Designing a minibinder against a bacterial winged helix-turn-helix protein

A leucine in a loop between two strands marked the site on this target, a bacterial winged helix-turn-helix domain-containing protein. Every structure and binding effect described here was computed, and none was measured.

Target sequence: MPNLVFTPVPHGTVYDAKILSFCYYQAHKVSEIAEYLGVSDSTYFRKQVLENLAENQYLERSKVLRAVYYKTNPKMVRIQ

Starting 76-residue binder: NPPPTAAELAPEPEDLKDPGPLTPEEEQLYQMIMDQAPPGDTSFFIRDIKESIEESSSASLRRALRKALYVVLRAQ

Co-folded model of the target and the binder:
């Protein structure tokens, strides 16, 4: 997974860097992201962490069938 | 949610036509869809695919959904 440089995310969390690196080359389901971070797939995680990153354009959100996927927006980050 | 009815699951003639080769984007979407397939009974999965085809505004996603529907129906 790449080391990324990006501007601080408004209302960001300690998880932001790991999420953006994890999702840089491949979109991941919310459950896969939560598992990778070792956190619960909770309403807080979905709303305050993932949706915040998507609202600020760091993540691209897609609903595919019944699952939500996130992929890092390559325009918002630079590989170090 | 109630189980799908036989009428909801009944294939339409177009559901049984192979959509043909997918683009790389469509293939990735298809793999994401098939990753969600349940073990065993596919009736809810089939209804979900049909509903998603009706709801989708993306041609690429619709083609991937149509391919998934075709594959699942032919596997029955």
């Amino acid at each position: 997974m790449p080391n990324l440089v990006f501007t601080p995310v408004p209302h960001g969390t300690v998880y932001d860097a790991k999420i953006l690196s994890f999702c840089y080359y491949q979109a991941h389901k919310v459950s896969e992201i939560a598992e990778y971070l070792g956190v619960s797939d909770s309403t807080y995680f979905r709303k305050q962490v993932l949706e915040n990153l998507a609202e600020n354009q760091y993540l691209e959100r897609s609903k595919v069938l019944r699952a939500v996927y996130y992929k890092t927006n390559p325009k918002m980050v630079r590989i170090q | 949610n109630p189980p799908p009815t036989a009428a909801e699951l009944a294939p339409e003639p177009e559901d049984l036509k192979d959509p043909g080769p997918l683009t790389p984007e469509e293939e990735q979407l298809y793999q994401m869809i098939m990753d969600q397939a349940p073990p065993g009974d596919t009736s809810f999965f089939i209804r979900d695919i049909k509903e998603s085809i009706e709801e989708s505004s993306s041609a690429s996603l619709r083609r991937a959904l149509r391919k998934a529907l075709y594959v699942v129906l032919r596997a029955q």

That leucine, target Leu65, lay between Val64 and Arg66, and the binder's first two helices packed against this stretch. The first helix also reached target Lys29 and Tyr69, near Glu32. Each step mutated the binder and was compared with the baseline, the best design up to that point.

Step 1. In the first helix, isoleucine 33 was changed to valine and aspartate 35 to glutamine. Ile33 had rested on target Val64, while Asp35 had formed a salt bridge with Lys29 close to the like-charged Glu32. The variant ranked about the same and was set aside. Val33 only grazed Val64 and Leu65. Gln35 lay against Lys29 and hydrogen-bonded to Glu32 and Tyr69, and binder Gln36 also bonded to Tyr69.

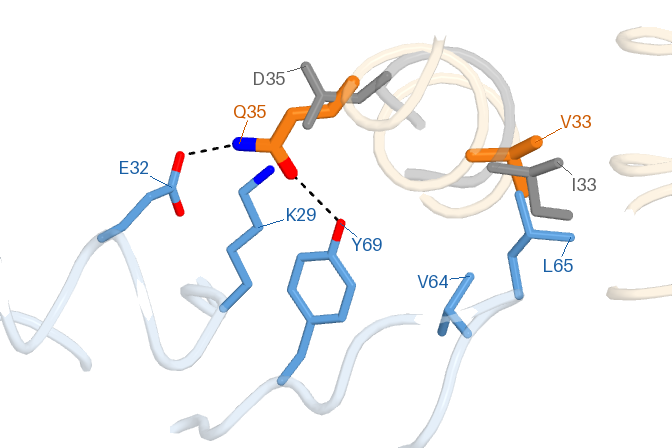
Aspartate 35 to glutamine and isoleucine 33 to valine near target Lys29, Glu32, Val64, Leu65 and Tyr69, with old side chains gray, new ones orange and target residues blue. The close-ups each come from a single predicted structure, whose polar contacts are dashed; some don't hold up in repeat predictions, and the text doesn't count them.

Step 2. Leucine 29 to phenylalanine was paired with aspartate 35 to glutamine. Leu29 had only brushed target Val64, and Asp35 had paired with Lys29. Predicted binding was essentially unchanged, so the baseline stood. The larger Phe29 packed against Val64 and Gln35 again bonded to Glu32 and Tyr69, without a net benefit.

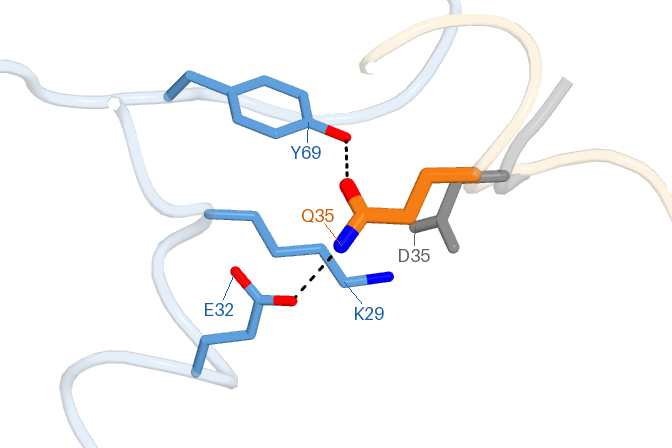
Aspartate 35 to glutamine beside target Lys29, Glu32 and Tyr69.

Step 3. Aspartate 35 to glutamine was tested alone, removing the charge that faced target Lys29 and Glu32. It ranked level with the baseline and was not kept. The contacts of Gln35 and Gln36 matched step 1. Giving up the salt bridge probably offset the new hydrogen bonds and the relief from repulsion.

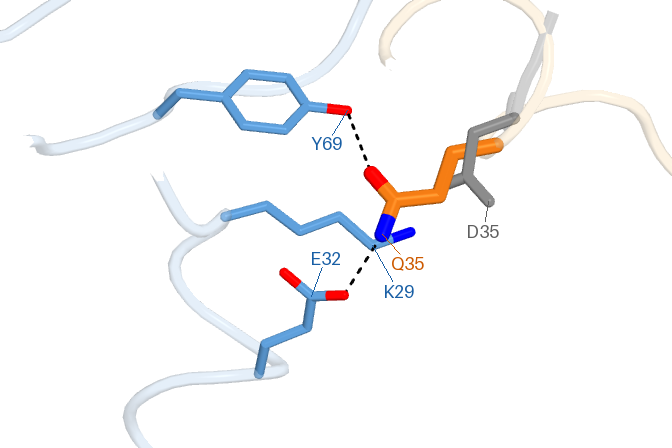
The single mutation aspartate 35 to glutamine, with target Lys29, Glu32 and Tyr69.

Step 4. Glutamine 31 to arginine joined isoleucine 33 to valine and aspartate 35 to glutamine. Gln31 had made no lasting target contact, unlike Ile33 on Val64 and Asp35 at Lys29. This design was predicted to bind better and became the baseline. Only Arg31 distinguished it from step 1, so the arginine made the difference in this background. It had no steady partner either, leaving the gain unexplained by contacts.

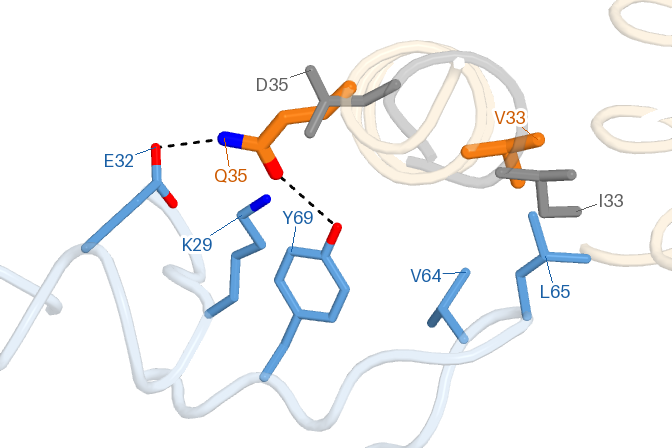
Aspartate 35 to glutamine and isoleucine 33 to valine, with target Lys29, Glu32, Val64, Leu65 and Tyr69.

Step 5. Glutamine 35 went back to aspartate, and leucine 61, in the third helix, became arginine. Gln35 had bonded to target Glu32 and Tyr69, and Leu61 had grazed Val64. The pair underperformed in silico and was dropped. Asp35 regained the Lys29 salt bridge, while Arg61 barely reached Lys63 and Val64. Since the exchange at 35 had been neutral alone, a positive charge near hydrophobic Val64 and Lys63 was the likelier, though untested, cause.

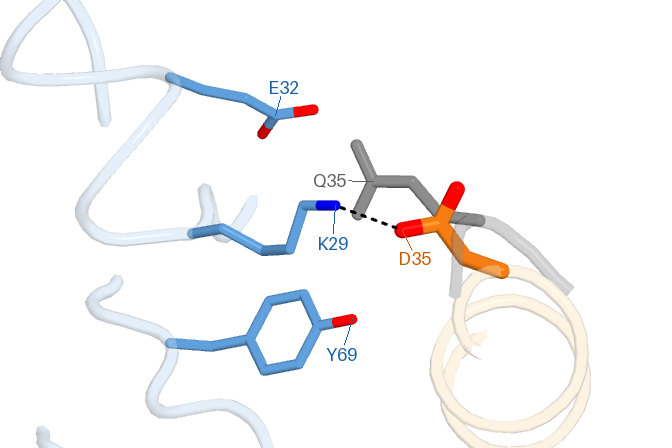
Glutamine 35 to aspartate beside target Lys29, Glu32 and Tyr69.

Step 6. Alanine 59, a third-helix residue with no steady target contact, was mutated to proline. The ranking hardly moved, and alanine stayed. Pro59 was also clear of the target. Proline often disrupts helices, but this position appeared to tolerate it.

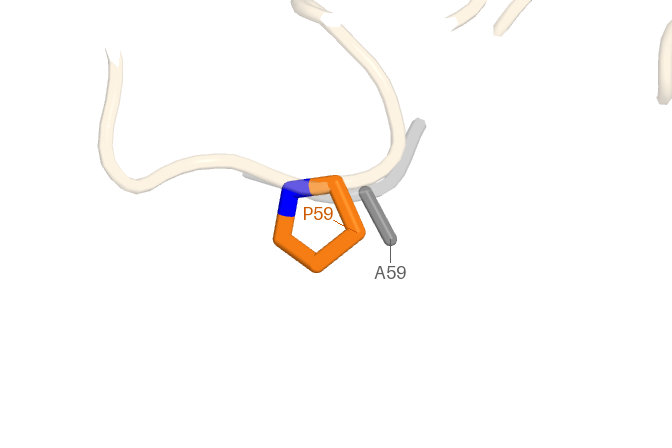
Alanine 59 to proline, with no target residue close enough to draw.

Step 7. The first helix received glutamine 28 to tryptophan, glutamine 35 to valine and glutamine 36 to leucine. Gln28 had no steady partner, but Gln35 had bonded to target Glu32 and Tyr69, and Gln36 to Tyr69 and the backbone of Val64, Arg66 and Ala67. The variant ranked far lower and was discarded. It could not be placed on the target with confidence. Valine and leucine side chains cannot hydrogen-bond, so loss of that polar network was a plausible cause.

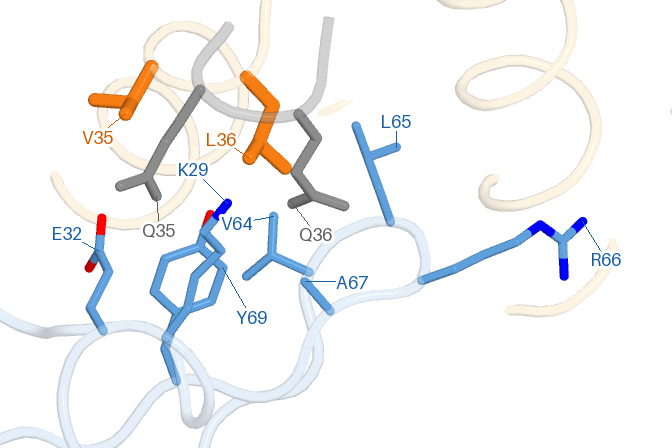
Glutamine 36 to leucine and glutamine 35 to valine, with target Lys29, Glu32, Val64 through Ala67, and Tyr69.

Step 8. In the second helix, aspartate 48 became glutamate and serine 52 became lysine. Asp48 had packed against target Leu65 and Arg66, forming a salt bridge with the latter, and Ser52 had skimmed Leu65. The mutations were expected to reduce affinity and were not kept. Glu48 preserved the aspartate's contacts. Lys52 and binder Val33 now packed on Leu65, but binder Phe45 no longer did, suggesting that the longer side chains displaced a useful aromatic contact.

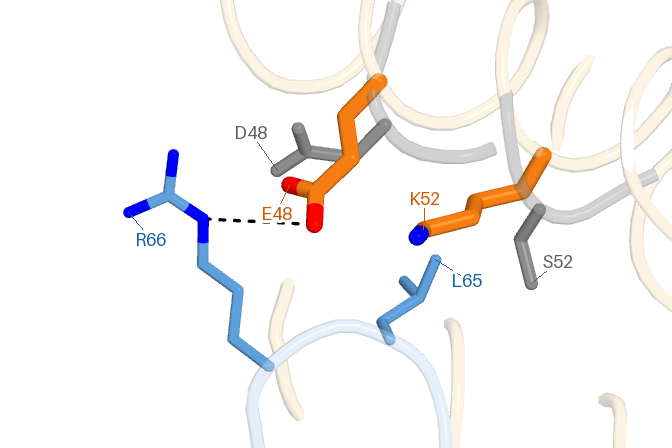
Aspartate 48 to glutamate and serine 52 to lysine, with target Leu65 and Arg66.

Step 9. The binder's own leucine 65, in the third helix, was changed to isoleucine. It had lightly touched the target's Leu65. The variant was predicted to bind worse, so leucine remained. Ile65 made no steady contact. Branching next to the backbone may have shortened its reach or suited the helix less well.

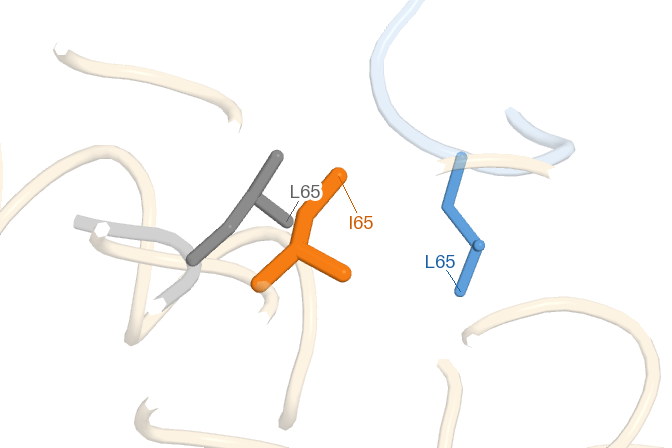
Binder leucine 65 to isoleucine, opposite target Leu65.

Step 10. Methionine 32 to serine, glutamine 35 to alanine and aspartate 48 to phenylalanine were combined. Met32 had packed on target Val64 and Tyr69, with a backbone hydrogen bond to Tyr69; Gln35 had bonded to Glu32 and Tyr69, and Asp48 had paired with Arg66. The design underperformed badly in silico and was rejected. No reliable binding arrangement emerged. Hydrophobic bulk, hydrogen-bonding groups and a complementary charge were removed together, so no single mutation could be blamed.

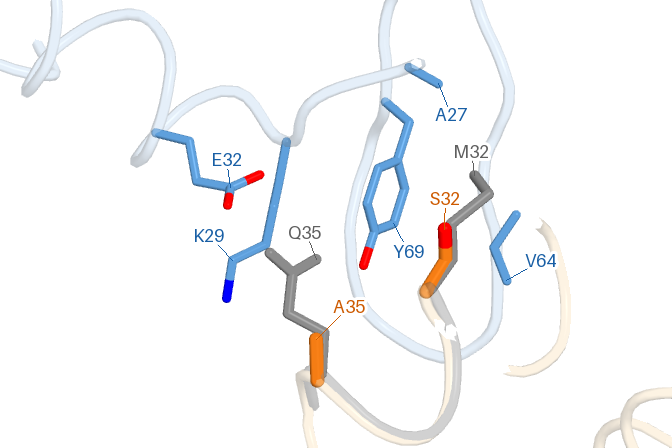
Methionine 32 to serine and glutamine 35 to alanine, overlaid on the earlier design's pose, with target Ala27, Lys29, Glu32, Val64 and Tyr69.

Step 11. Asparagine 1 became phenylalanine, and binder leucine 65 became valine. Asn1, in a loop, had no steady partner, while the leucine had brushed target Leu65. This variant ranked lower and was dropped. Neither new residue held a target contact. The resemblance to step 9 suggested that position 65 disfavored branching near the backbone, although Phe1 may have contributed.

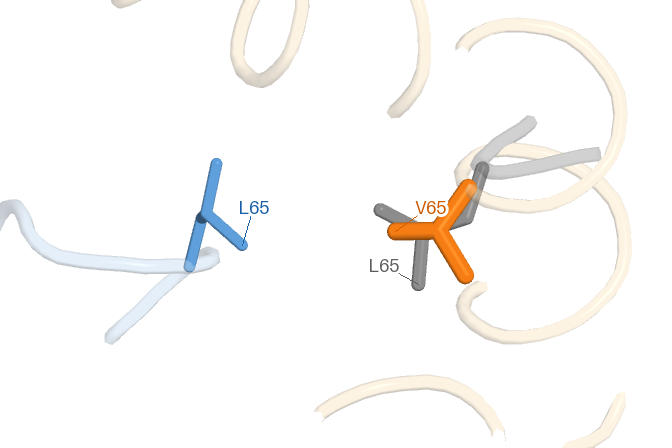
Binder leucine 65 to valine, opposite target Leu65.

Step 12. Leucine 29 to phenylalanine returned, alongside phenylalanine 45 to tyrosine in the second helix. Leu29 had grazed target Val64, and Phe45 had packed on Leu65. The pair outperformed the baseline in silico and replaced it. Phe29 packed on Val64, and Tyr45 kept a ring against Leu65. Binder Val33 now packed on Leu65 too, and Arg31 met target Gln26 and bonded to the Ala27 backbone, while Gln36 and Asp48 lost some packing. The binder may have settled into a better fit, but neither mutation was tested alone.

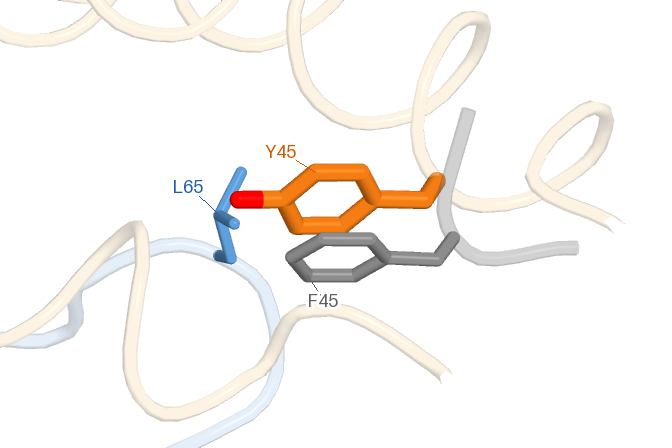
Phenylalanine 45 to tyrosine beside target Leu65.

Step 13. Glutamine 35 to aspartate and leucine 61 to arginine were revisited, with phenylalanine 44 to tyrosine. Gln35 had bonded to target Glu32 and Tyr69, Leu61 had by now packed on Val64, and Phe44 had no steady partner. Predicted binding was far worse, and the baseline held. Asp35 paired with Lys29 but sat near Glu32, Arg61 only grazed Ser62, and Tyr44 stayed off the target. Binder Arg31 and Leu65 also lost their contacts. Losing hydrophobic cover over Val64 plausibly contributed.

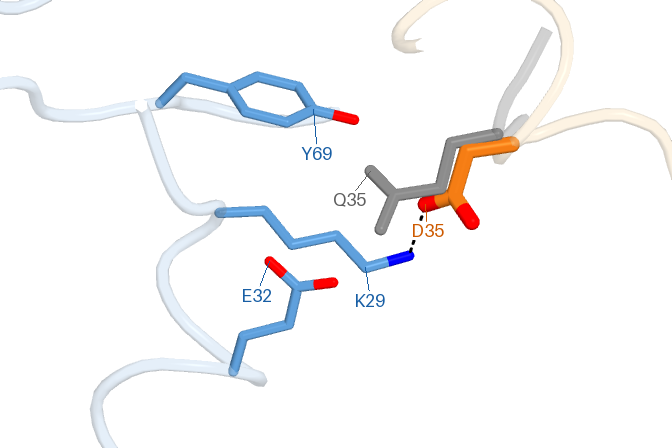
Glutamine 35 to aspartate, with target Lys29, Glu32 and Tyr69.

Step 14. Arginine 31 reverted to glutamine, glutamine 35 became alanine, and glutamine 36 became phenylalanine. These residues had hydrogen-bonded to target Ala27, to Glu32 and Tyr69, and to Tyr69 and the backbone around Leu65, respectively. The variant ranked far lower and was discarded. Gln31 and Ala35 held no contacts, and Phe36 merely packed on Leu65 and Ala67. Binder Met32 lost its bond to Tyr69, and Val33 and Ile49 left Leu65. Greasy contact apparently could not replace the polar network.

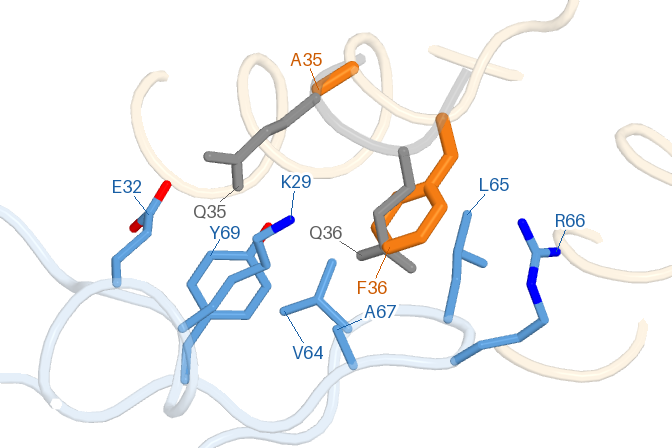
Glutamine 36 to phenylalanine and glutamine 35 to alanine, with target Lys29, Glu32, Val64 through Ala67, and Tyr69.

Step 15. Glutamine 36 to methionine, tyrosine 45 to arginine and binder leucine 65 to alanine were made together. All had packed on target Leu65, and Gln36 had also bonded to the nearby backbone and Tyr69. The set was expected to reduce affinity greatly and was rejected. The binder's placement became uncertain, probably because the target's leucine lost hydrophobic neighbors while its loop lost a hydrogen-bonding partner.

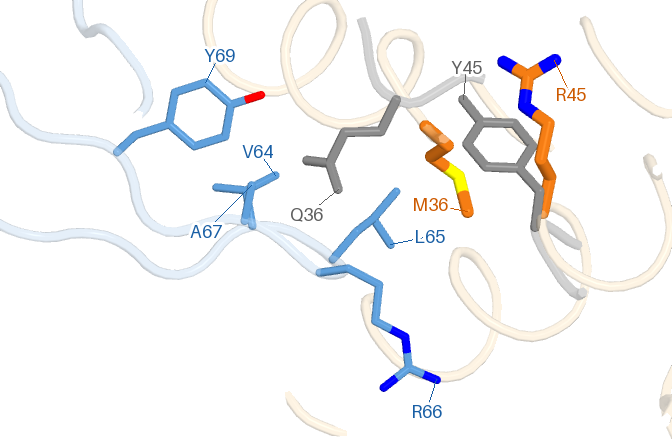
Glutamine 36 to methionine and tyrosine 45 to arginine, overlaid on the earlier design's pose, with target Val64 through Ala67 and Tyr69.

Step 16. Valine 71, in the third helix and without a steady target contact, was changed to leucine. The variant was predicted to bind better and became the baseline. Leu71 had no steady partner either, so contacts did not explain the gain. Leucine favors helices more than valine does and may have steadied the binder's fold.

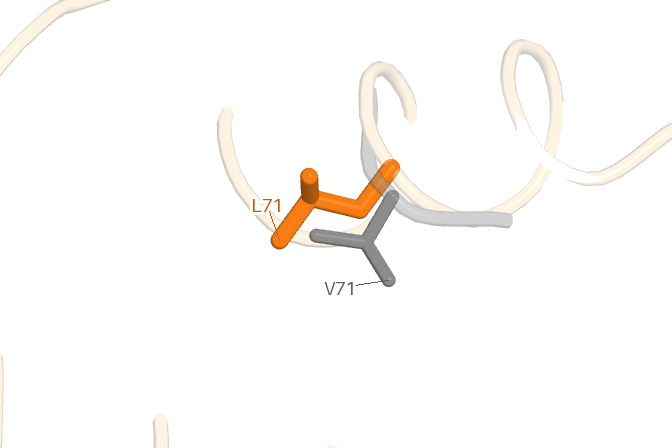
Valine 71 to leucine, with no target residue close enough to draw.

The design from step 16 was the best overall and ranked far higher than the start, with a confidently predicted interface. It carried Phe29, Arg31, Val33, Gln35, Tyr45 and Leu71.

Final sequence: NPPPTAAELAPEPEDLKDPGPLTPEEEQFYRMVMQQAPPGDTSFYIRDIKESIEESSSASLRRALRKALYLVLRAQ

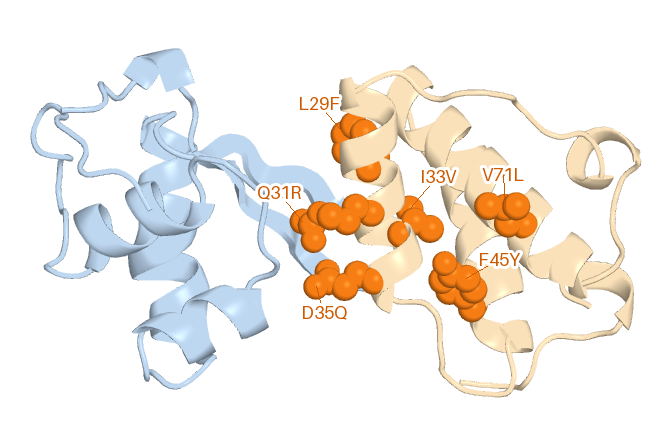
The final complex, with the target pale blue, the binder pale orange and side chains that differ from the start as orange spheres.

The predictions favored a hydrophobic cradle edged with polar contacts. Binder Phe29, Met32 and Leu61 covered target Val64, while binder Val33, Tyr45, Ile49 and Leu65 surrounded target Leu65. At the edge, the preferred design used glutamine at 36 for the loop backbone and Tyr69, glutamine at 35 for Glu32 and Tyr69, arginine at 31 for Gln26 and Ala27, and aspartate at 48 for Arg66. Away from the interface, leucine was favored over valine at 71.

The predictions argued against isoleucine at binder position 65 and, less directly, against smaller residues there. They also disfavored variants with nonpolar residues at 35 or 36, arginine at 45 or 61, serine at 32 with phenylalanine at 48, or longer charged side chains at 48 and 52. Those warnings came from combined mutations, so each individual position remained less certain than the overall pattern.